Interviewer: What surface of the target does the binder cover?

Designer: The target is a Kazal-like domain-containing protein from jawed vertebrates. The binder, an antibody Fv, covers a largely nonpolar loop carrying an arginine, along with part of a neighbouring helix. Every structure and binding outcome here is a computational prediction, not a measurement.

Interviewer: The target sequence is: MKVTQSFLIAAIVAFIFTNMSKGININEETEQPACDKYILPGCARNYAPVCGTDGNTYSNECLMCLEIKQRKVNIRITKHAECNR

The starting antibody is: VH: QVQLQQSGPRLVRPSQTLSLTCAISGDSVSSSYTIWSWIRQSPSRGLEWLGRTIYDEKWENDYAVSVKSRITVNPDTSRNQFTLQLNSVTPEDTALYYCARTEFDRETYFFTGIRYWGQGTLVTVSS VL: QSALTQPASVSGSPGQSITISCTGTSSDVGNLDDANWYQQHPDKAPKVLLYEVSKRASGVSSRFSGSKSGNTASLTISGLQAEDQADYHCSSYTSSYGWVFGGGTKLTVL

Predicted structure:
Amino acid sequence: MKVTQSFLIAAIVAFIFTNMSKGININEETEQPACDKYILPGCARNYAPVCGTDGNTYSNECLMCLEIKQRKVNIRITKHAECNR
Amino acid sequence: QVQLQQSGPRLVRPSQTLSLTCAISGDSVSSSYTIWSWIRQSPSRGLEWLGRTIYDEKWENDYAVSVKSRITVNPDTSRNQFTLQLNSVTPEDTALYYCARTEFDRETYFFTGIRYWGQGTLVTVSS
Amino acid sequence: QSALTQPASVSGSPGQSITISCTGTSSDVGNLDDANWYQQHPDKAPKVLLYEVSKRASGVSSRFSGSKSGNTASLTISGLQAEDQADYHCSSYTSSYGWVFGGGTKLTVL
Repeated sequence: MKVTQSFLIAAIVAFIFTNMSKGININEETEQPACDKYILPGCARNYAPVCGTDGNTYSNECLMCLEIKQRKVNIRITKHAECNR
Repeated sequence: QVQLQQSGPRLVRPSQTLSLTCAISGDSVSSSYTIWSWIRQSPSRGLEWLGRTIYDEKWENDYAVSVKSRITVNPDTSRNQFTLQLNSVTPEDTALYYCARTEFDRETYFFTGIRYWGQGTLVTVSS
Repeated sequence: QSALTQPASVSGSPGQSITISCTGTSSDVGNLDDANWYQQHPDKAPKVLLYEVSKRASGVSSRFSGSKSGNTASLTISGLQAEDQADYHCSSYTSSYGWVFGGGTKLTVL
């Protein structure tokens, strides 16, 4: 009884730890947005979506850069598409 | 109601500095989310955006690549104006110069156009 | 070289409708979803007519209307009047170059 509960708890902890580590590893596939090329705070209206490390889809890179500047946060590009694909 | 009034010399010799002033009424040069620009117009190149200044926690400037090495745009909050300095001018800098206020939507942050223009200053660069 | 192409001139008679085109020639101008139109009379500064393709600026007559299809924006002037004789400029904001303008179209009212 106690030995089997210990294995179950250890397995659950290992599963949680492994999944948390995989979730934290976003930085290996990320890219810094090229914010220096934009005249903020205004943005062009082009649709060229990017997915941020914050989980948000931005209509274009300029809008992501604006969010970075306004919130003073570090958002990186995970892919050059909407986050949902 | 915003108005932009320009002043400055109309004749500048080659290699000298072109300096123009844009006086603002009905708004402040340091207003948030307001972009103050210089634009010029010539028969050969049409309308060209040259550069801007904006106040957003601090003054930030940006310039067109074609003039970036020679241009400065300076705000002056005490006189409520902004200036253009273009160094080392050549006859190719002969143009009608405008100051302007660039607009953008404050909820979407998309540019919505250039609604306010100064009256224009024709500057001739020649010997 | 302008990234926006306009015809050099168009003409029309009083009461007619005319259309001025503005075509994007680079990927930076995209589909012209932000297209702006300016009217410029001789010796005057440009005056904004339309922004965001079809929105009229304050005080602009409903005779001025705008549309787009693909990468071409259009300004239509209905009920043409003598005072409509002017230069017309389209413009778009780009991430690479800031504001870009078409070469302008001279409208002659005959």

With each chain numbered sequentially, rather than by an antibody scheme, how do they meet?

Designer: Heavy-chain CDR-H3 lies along the target loop from P41 to R45 and reaches L63, L66 and Q70 on the helix. CDR-H1 meets target P41, and CDR-H2 meets I39 and K69. The light chain covers target Y38, A44 and R45.

Interviewer: What happens with heavy-chain Y33T+R52M and light-chain D34Y together?

Designer: Predicted binding is about unchanged, so the starting design stays. In CDR-H1, the short threonine loses the tyrosine's contact with target P41. The CDR-H2 methionine still lies against target I39, and the CDR-L1 tyrosine against R45. Individual gains and losses could be cancelling out.

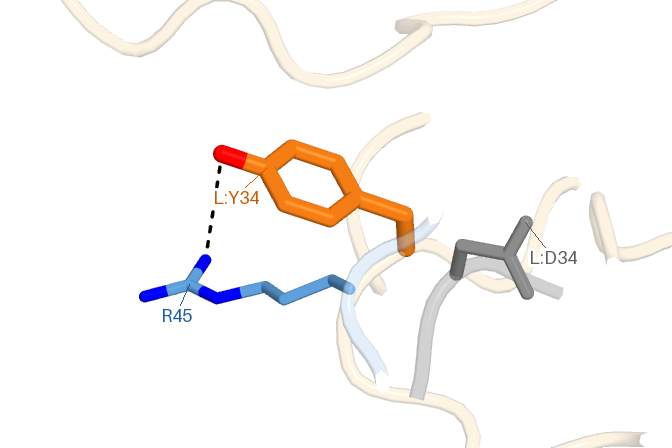
Light-chain D34Y beside target R45, with the old side chain in gray, the new one in orange and target residues in blue. These views use one predicted model apiece and draw its polar contacts as dashes; a bond that most other predictions lack is treated as absent in the text.

Interviewer: And heavy-chain F110Y, in CDR-H3?

Designer: It performs about the same in silico and is not kept. The phenylalanine rests against target C43, A44, R45 and L63. Tyrosine adds a hydroxyl to the ring and keeps those contacts except for C43.

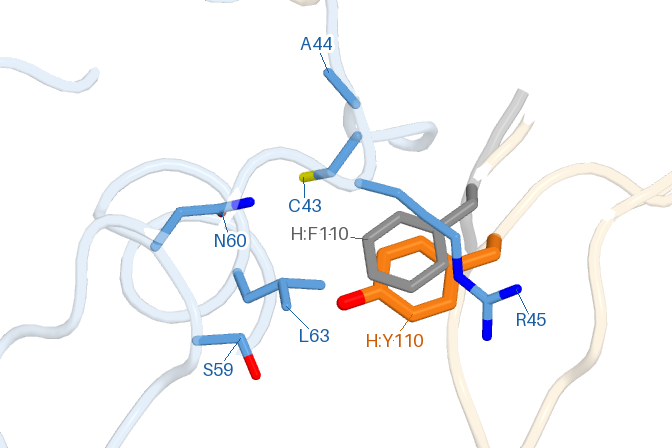
Heavy-chain F110Y with target C43, A44, R45, S59, N60 and L63.

Interviewer: How about heavy-chain E60D+Y109Q with light-chain D34R?

Designer: The modelled interaction gets weaker, and the antibody cannot be placed reliably. Beforehand, heavy-chain E60 has no stable contact, light-chain D34 touches target R45, and heavy-chain Y109 meets target P41 and L66 while hydrogen-bonding to C43 and Q70. Losing that ring or putting a positive charge beside R45 could hurt, but neither is isolated.

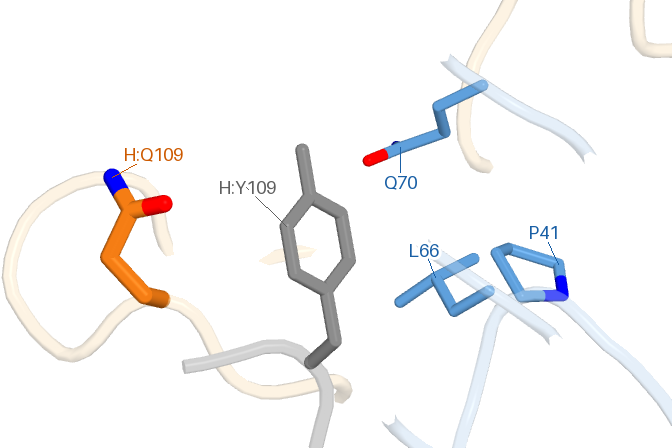
Heavy-chain Y109Q, laid onto the earlier design's pose, with target P41, L66 and Q70.

Interviewer: What does heavy-chain Y109F+F110N+F111H do?

Designer: It underperforms the starting design in silico, again with no dependable placement. These CDR-H3 aromatics originally cover target P41 through R45 and part of the helix. The more polar asparagine and histidine may suit that surface poorly, though the mutations cannot be judged separately.

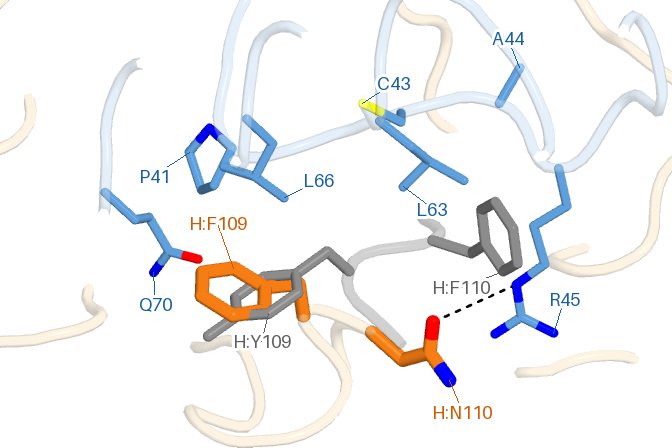
Heavy-chain Y109F+F110N with target P41, C43, A44, R45, L63, L66 and Q70.

Interviewer: And heavy-chain E60L+F104I with light-chain Y93F?

Designer: Predicted binding is improved, making this the best design so far. In CDR-H2, leucine reaches target I39, a nonpolar pairing where glutamate has no steady partner. Heavy-chain I104 keeps the contacts with target P41 and G42, and light-chain F93, in CDR-L3, stays against A44. The added contact is a plausible contributor, but the gain belongs to the set, which is carried forward.

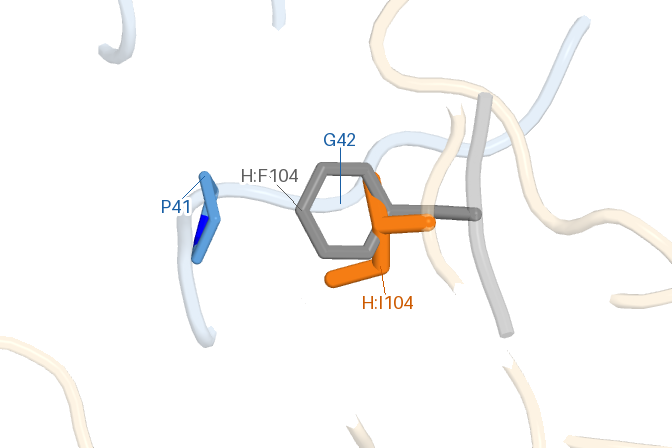
Heavy-chain F104I beside target P41 and G42.

Interviewer: What about heavy-chain D56I, in CDR-H2?

Designer: Predicted binding is reduced. The aspartate forms a salt bridge with target K69, whereas isoleucine only grazes I39, L40, P41 and K69. Such loose contact apparently cannot replace the charge pair, so the aspartate stays.

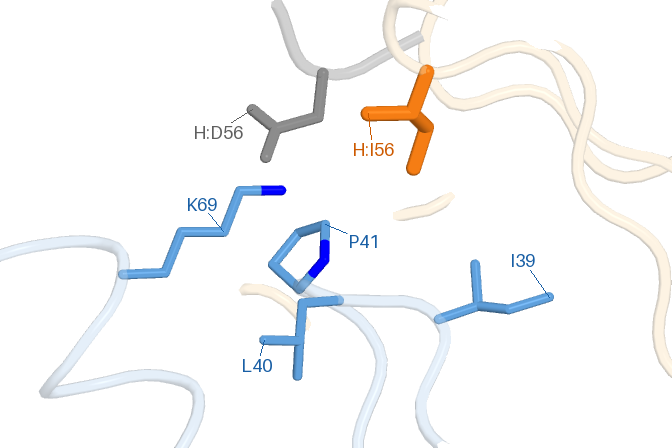
Heavy-chain D56I with target I39, L40, P41 and K69.

Interviewer: How does heavy-chain F110Y fare in this background?

Designer: It outperforms the best design so far in silico and is kept. Here the phenylalanine touches only target R45, while tyrosine also engages C43, A44 and L63. In the starting design, phenylalanine already makes all those contacts, which may be why the same mutation offers nothing there. A mutation's value can depend on the rest of the binder.

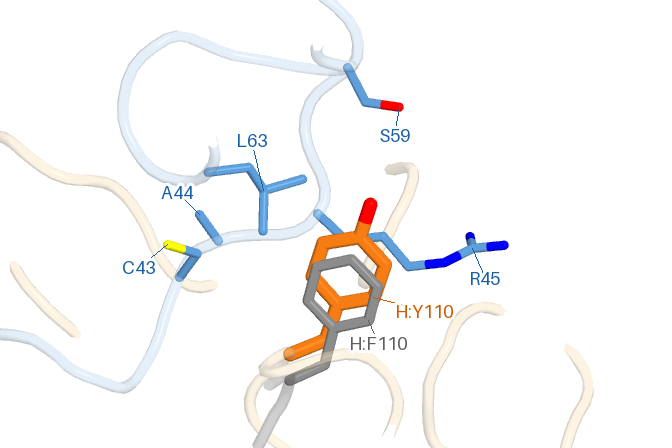
Heavy-chain F110Y with target C43, A44, R45, S59 and L63.

Interviewer: And light-chain D34I, in CDR-L1?

Designer: The modelled interaction gets weaker. In this background, the aspartate hydrogen-bonds to the backbone of target R45. Isoleucine still touches R45, but its side chain cannot make that bond, and neighbouring light-chain D33 loses its backbone hydrogen bond to R45 too. Those polar losses probably explain the drop.

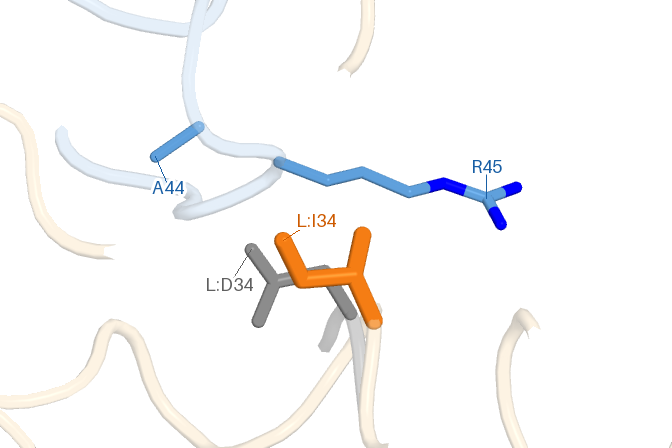
Light-chain D34I beside target A44 and R45.

Interviewer: What about light-chain D33P, next door?

Designer: That design underperforms in silico. Proline keeps both the contact and the backbone hydrogen bond with target R45, so the contacts do not explain it. Losing a negative charge near arginine, or stiffening the loop, might matter. Both CDR-L1 aspartates stay.

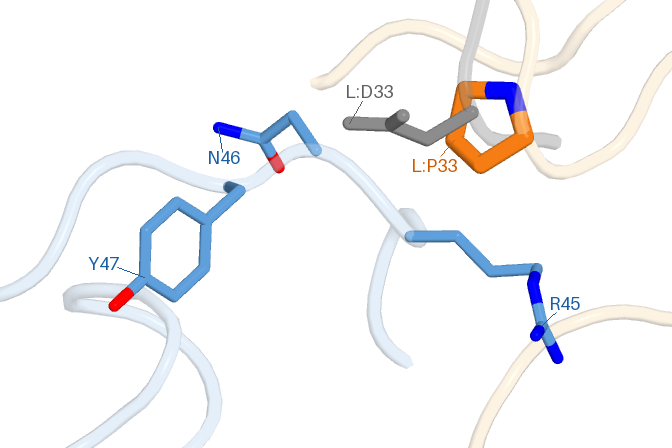
Light-chain D33P with target R45, N46 and Y47.

Interviewer: What does heavy-chain F111V do in CDR-H3?

Designer: The modelled interaction gets much stronger, and this becomes the best design so far. Phenylalanine leans on target G42 and C43. Valine keeps the G42 contact and forms a backbone-to-backbone hydrogen bond with C43, perhaps because a smaller, branched side chain lets the main chains line up. Light-chain F93 also gains contact with target C43, and light-chain S95 with target Y38, although light-chain D33 gives up its backbone bond to R45.

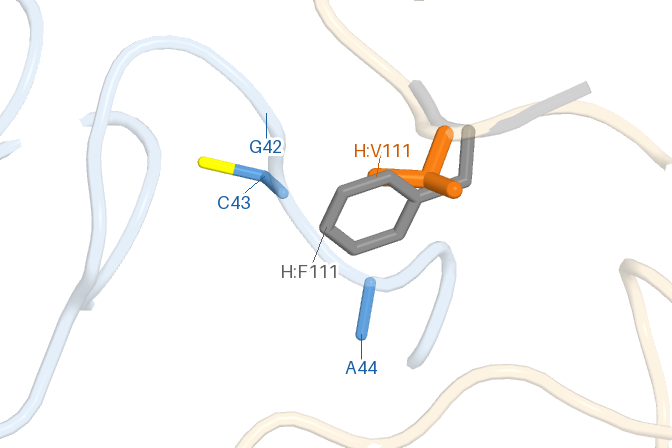
Heavy-chain F111V with target G42, C43 and A44.

Interviewer: And heavy-chain Y109F?

Designer: Predicted binding is essentially unchanged, and tyrosine stays. Either residue touches target L66 and pairs its backbone with that of C43. The starting design's hydrogen bond to target Q70 is already absent, so the hydroxyl appears dispensable.

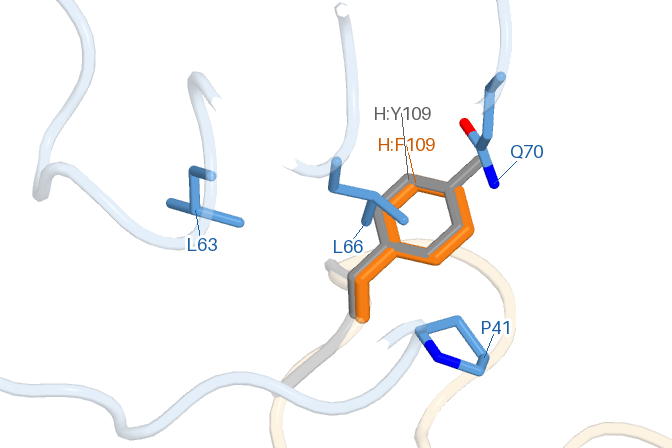
Heavy-chain Y109F with target P41, L63, L66 and Q70.

Interviewer: How does heavy-chain Y110W compare?

Designer: It underperforms the best design so far in silico. Tyrosine spans target C43, A44, R45 and L63, but tryptophan retains only R45. Its larger ring system probably fits poorly between the loop and the helix.

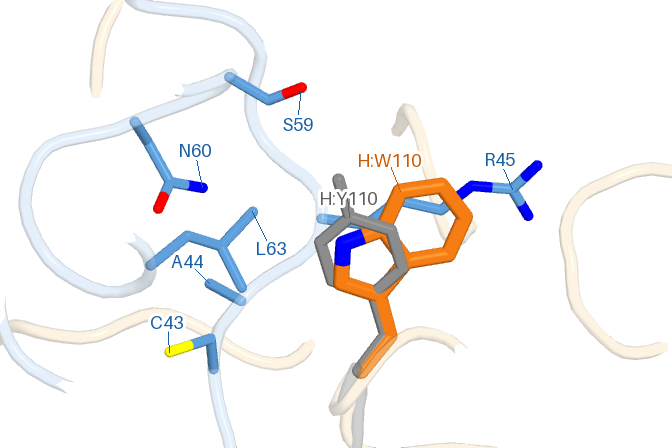
Heavy-chain Y110W with target C43, A44, R45, S59, N60 and L63.

Interviewer: And heavy-chain Y110E?

Designer: Predicted binding is reduced. Glutamate makes a salt bridge with target R45, and light-chain D33 regains its backbone bond there, but this position loses target C43, A44 and L63. The ring's broad coverage seems to be worth more than the added charge pair.

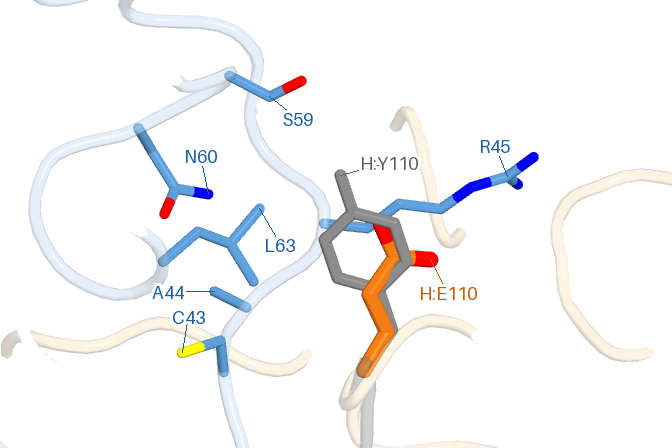
Heavy-chain Y110E with target C43, A44, R45, S59, N60 and L63.

Interviewer: What happens with light-chain W99Y, in CDR-L3?

Designer: The modelled interaction holds about level, and the mutation is not kept. Neither aromatic residue touches the target consistently, which fits the lack of effect.

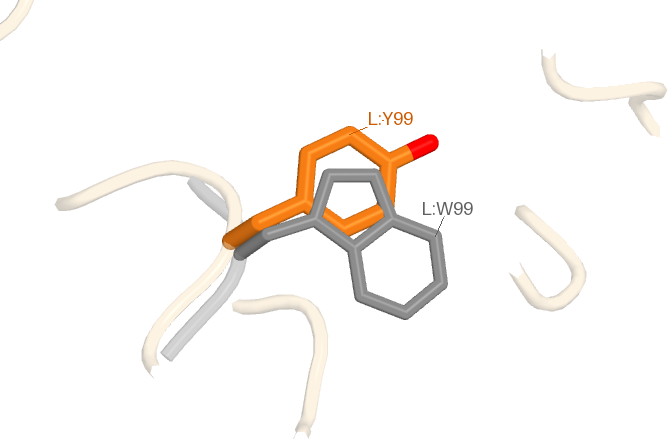
Light-chain W99Y, with no target residue close enough to be drawn.

Interviewer: And heavy-chain G113P, in CDR-H3?

Designer: It roughly ties in silico, so glycine stays. Neither residue has a lasting target contact. Elsewhere, light-chain D33 leaves target R45 to touch N46 and hydrogen-bond to the Y47 backbone, an exchange with no evident net benefit.

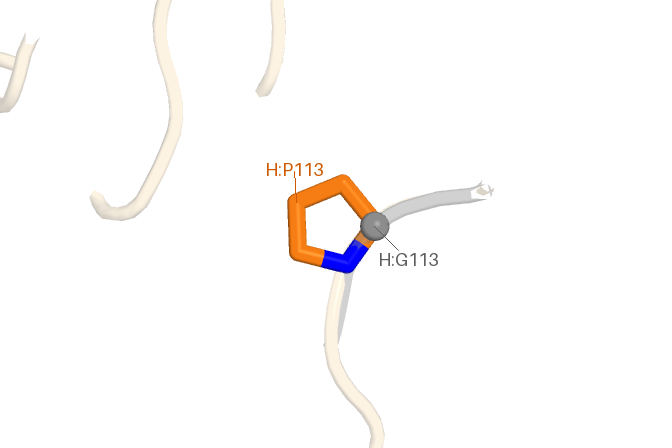
Heavy-chain G113P, with no target residue near enough to be shown.

Interviewer: What about heavy-chain Y109L?

Designer: Predicted binding is greatly reduced. Leucine keeps the backbone bond with target C43 and the contact with L66, so the contacts leave the loss unexplained. Since phenylalanine is tolerated, I infer that a flat aromatic ring supplies a fit, or support for CDR-H3, that leucine cannot.

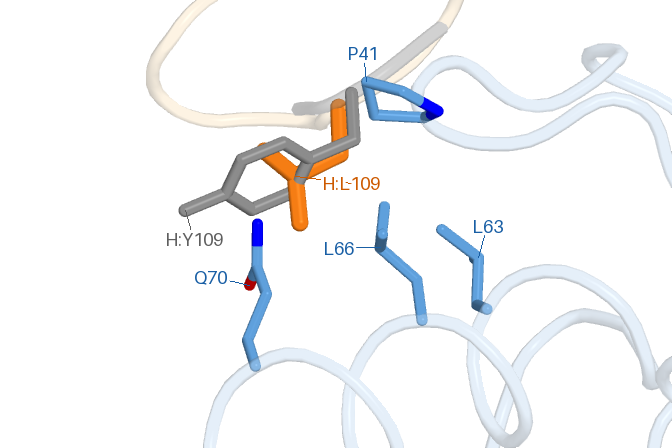
Heavy-chain Y109L with target P41, L63, L66 and Q70.

Interviewer: And heavy-chain I104F, which puts back the starting residue?

Designer: The modelled interaction gets much weaker. Both residues sit against target P41 and G42. Heavy-chain Y109 regains its hydrogen bond to target Q70, while light-chain D33 loses contact with R45. These shifts do not clearly account for so large a drop, though the bulkier ring may alter how the antibody sits. This design does isolate the position, and favors isoleucine in this background.

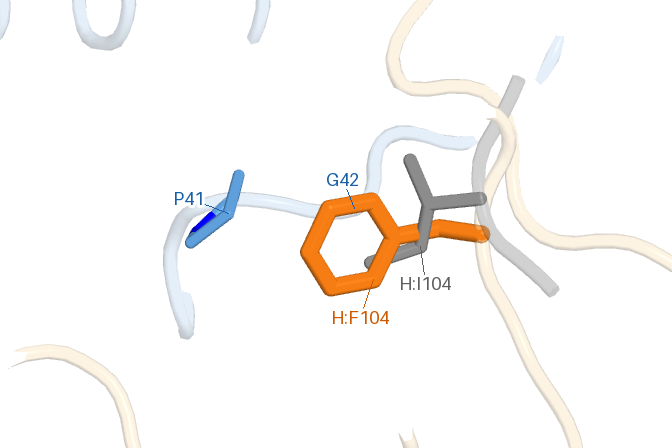
Heavy-chain I104F beside target P41 and G42.

Interviewer: How does heavy-chain Y110D fare?

Designer: It underperforms by a wide margin in silico. Aspartate only brushes target C43 and R45 and loses A44 and L63. Hydrogen bonds gained from heavy-chain Y109 to target Q70 and from light-chain D33 to R45 do not compensate. Aspartate seems too short to provide either tyrosine's coverage or glutamate's salt bridge.

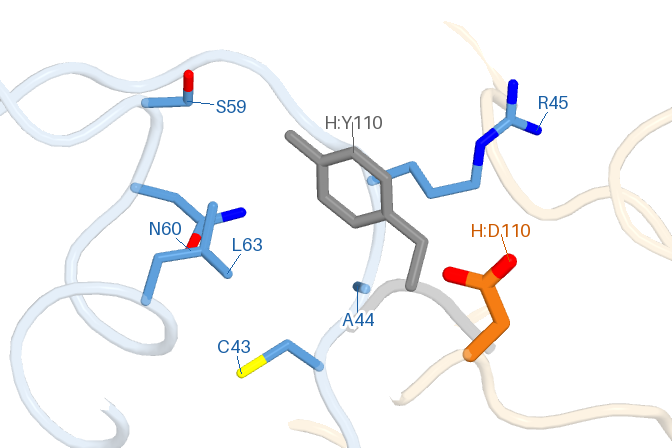
Heavy-chain Y110D with target C43, A44, R45, S59, N60 and L63.

Interviewer: Which design is best overall?

Designer: The one carrying heavy-chain E60L+F104I+F110Y+F111V and light-chain Y93F. Its predicted binding is greatly improved over the start, and its interface is modelled with confidence.

Its sequence is: VH: QVQLQQSGPRLVRPSQTLSLTCAISGDSVSSSYTIWSWIRQSPSRGLEWLGRTIYDEKWLNDYAVSVKSRITVNPDTSRNQFTLQLNSVTPEDTALYYCARTEIDRETYYVTGIRYWGQGTLVTVSS VL: QSALTQPASVSGSPGQSITISCTGTSSDVGNLDDANWYQQHPDKAPKVLLYEVSKRASGVSSRFSGSKSGNTASLTISGLQAEDQADYHCSSFTSSYGWVFGGGTKLTVL

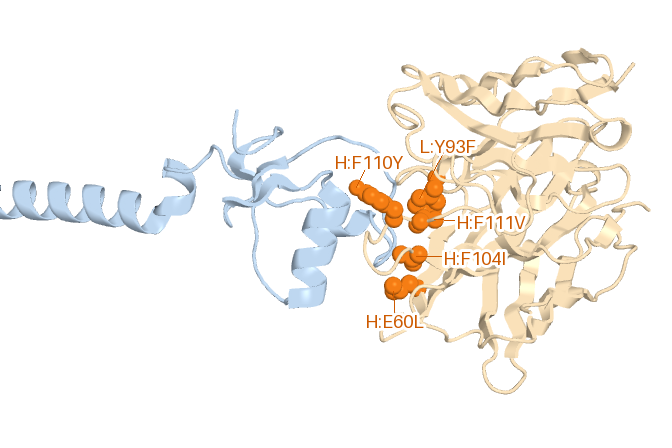
The whole final complex, with the target in pale blue, the binder in pale orange and side chains that differ from the start as orange spheres.

Interviewer: So what does this target want from a binder?

Designer: The predictions favor a CDR-H3 that pairs with the backbone of target C43 through heavy-chain positions 109 and 111. Beside target P41 and G42, they prefer the compact, branched heavy-chain I104 and V111 to phenylalanine. They favor tyrosine or phenylalanine at heavy-chain 109, against target L66, and tyrosine at heavy-chain 110, spanning the target loop and L63.

Around that core, they favor acidic residues facing the target's positive charges: heavy-chain D56 at K69, and light-chain D33, D34 and E52 around R45, although E52 is never varied. Heavy-chain L60 against target I39 and light-chain F93 against C43 and A44 fit the nonpolar surface, but their separate contributions are unknown.

The predictions argue against leucine at heavy-chain 109, tryptophan or an acid at heavy-chain 110, proline at light-chain 33, and isoleucine in place of heavy-chain D56 or light-chain D34. At the centre of this interface, they favor side chains of fitting size and shape over extra bulk or charge.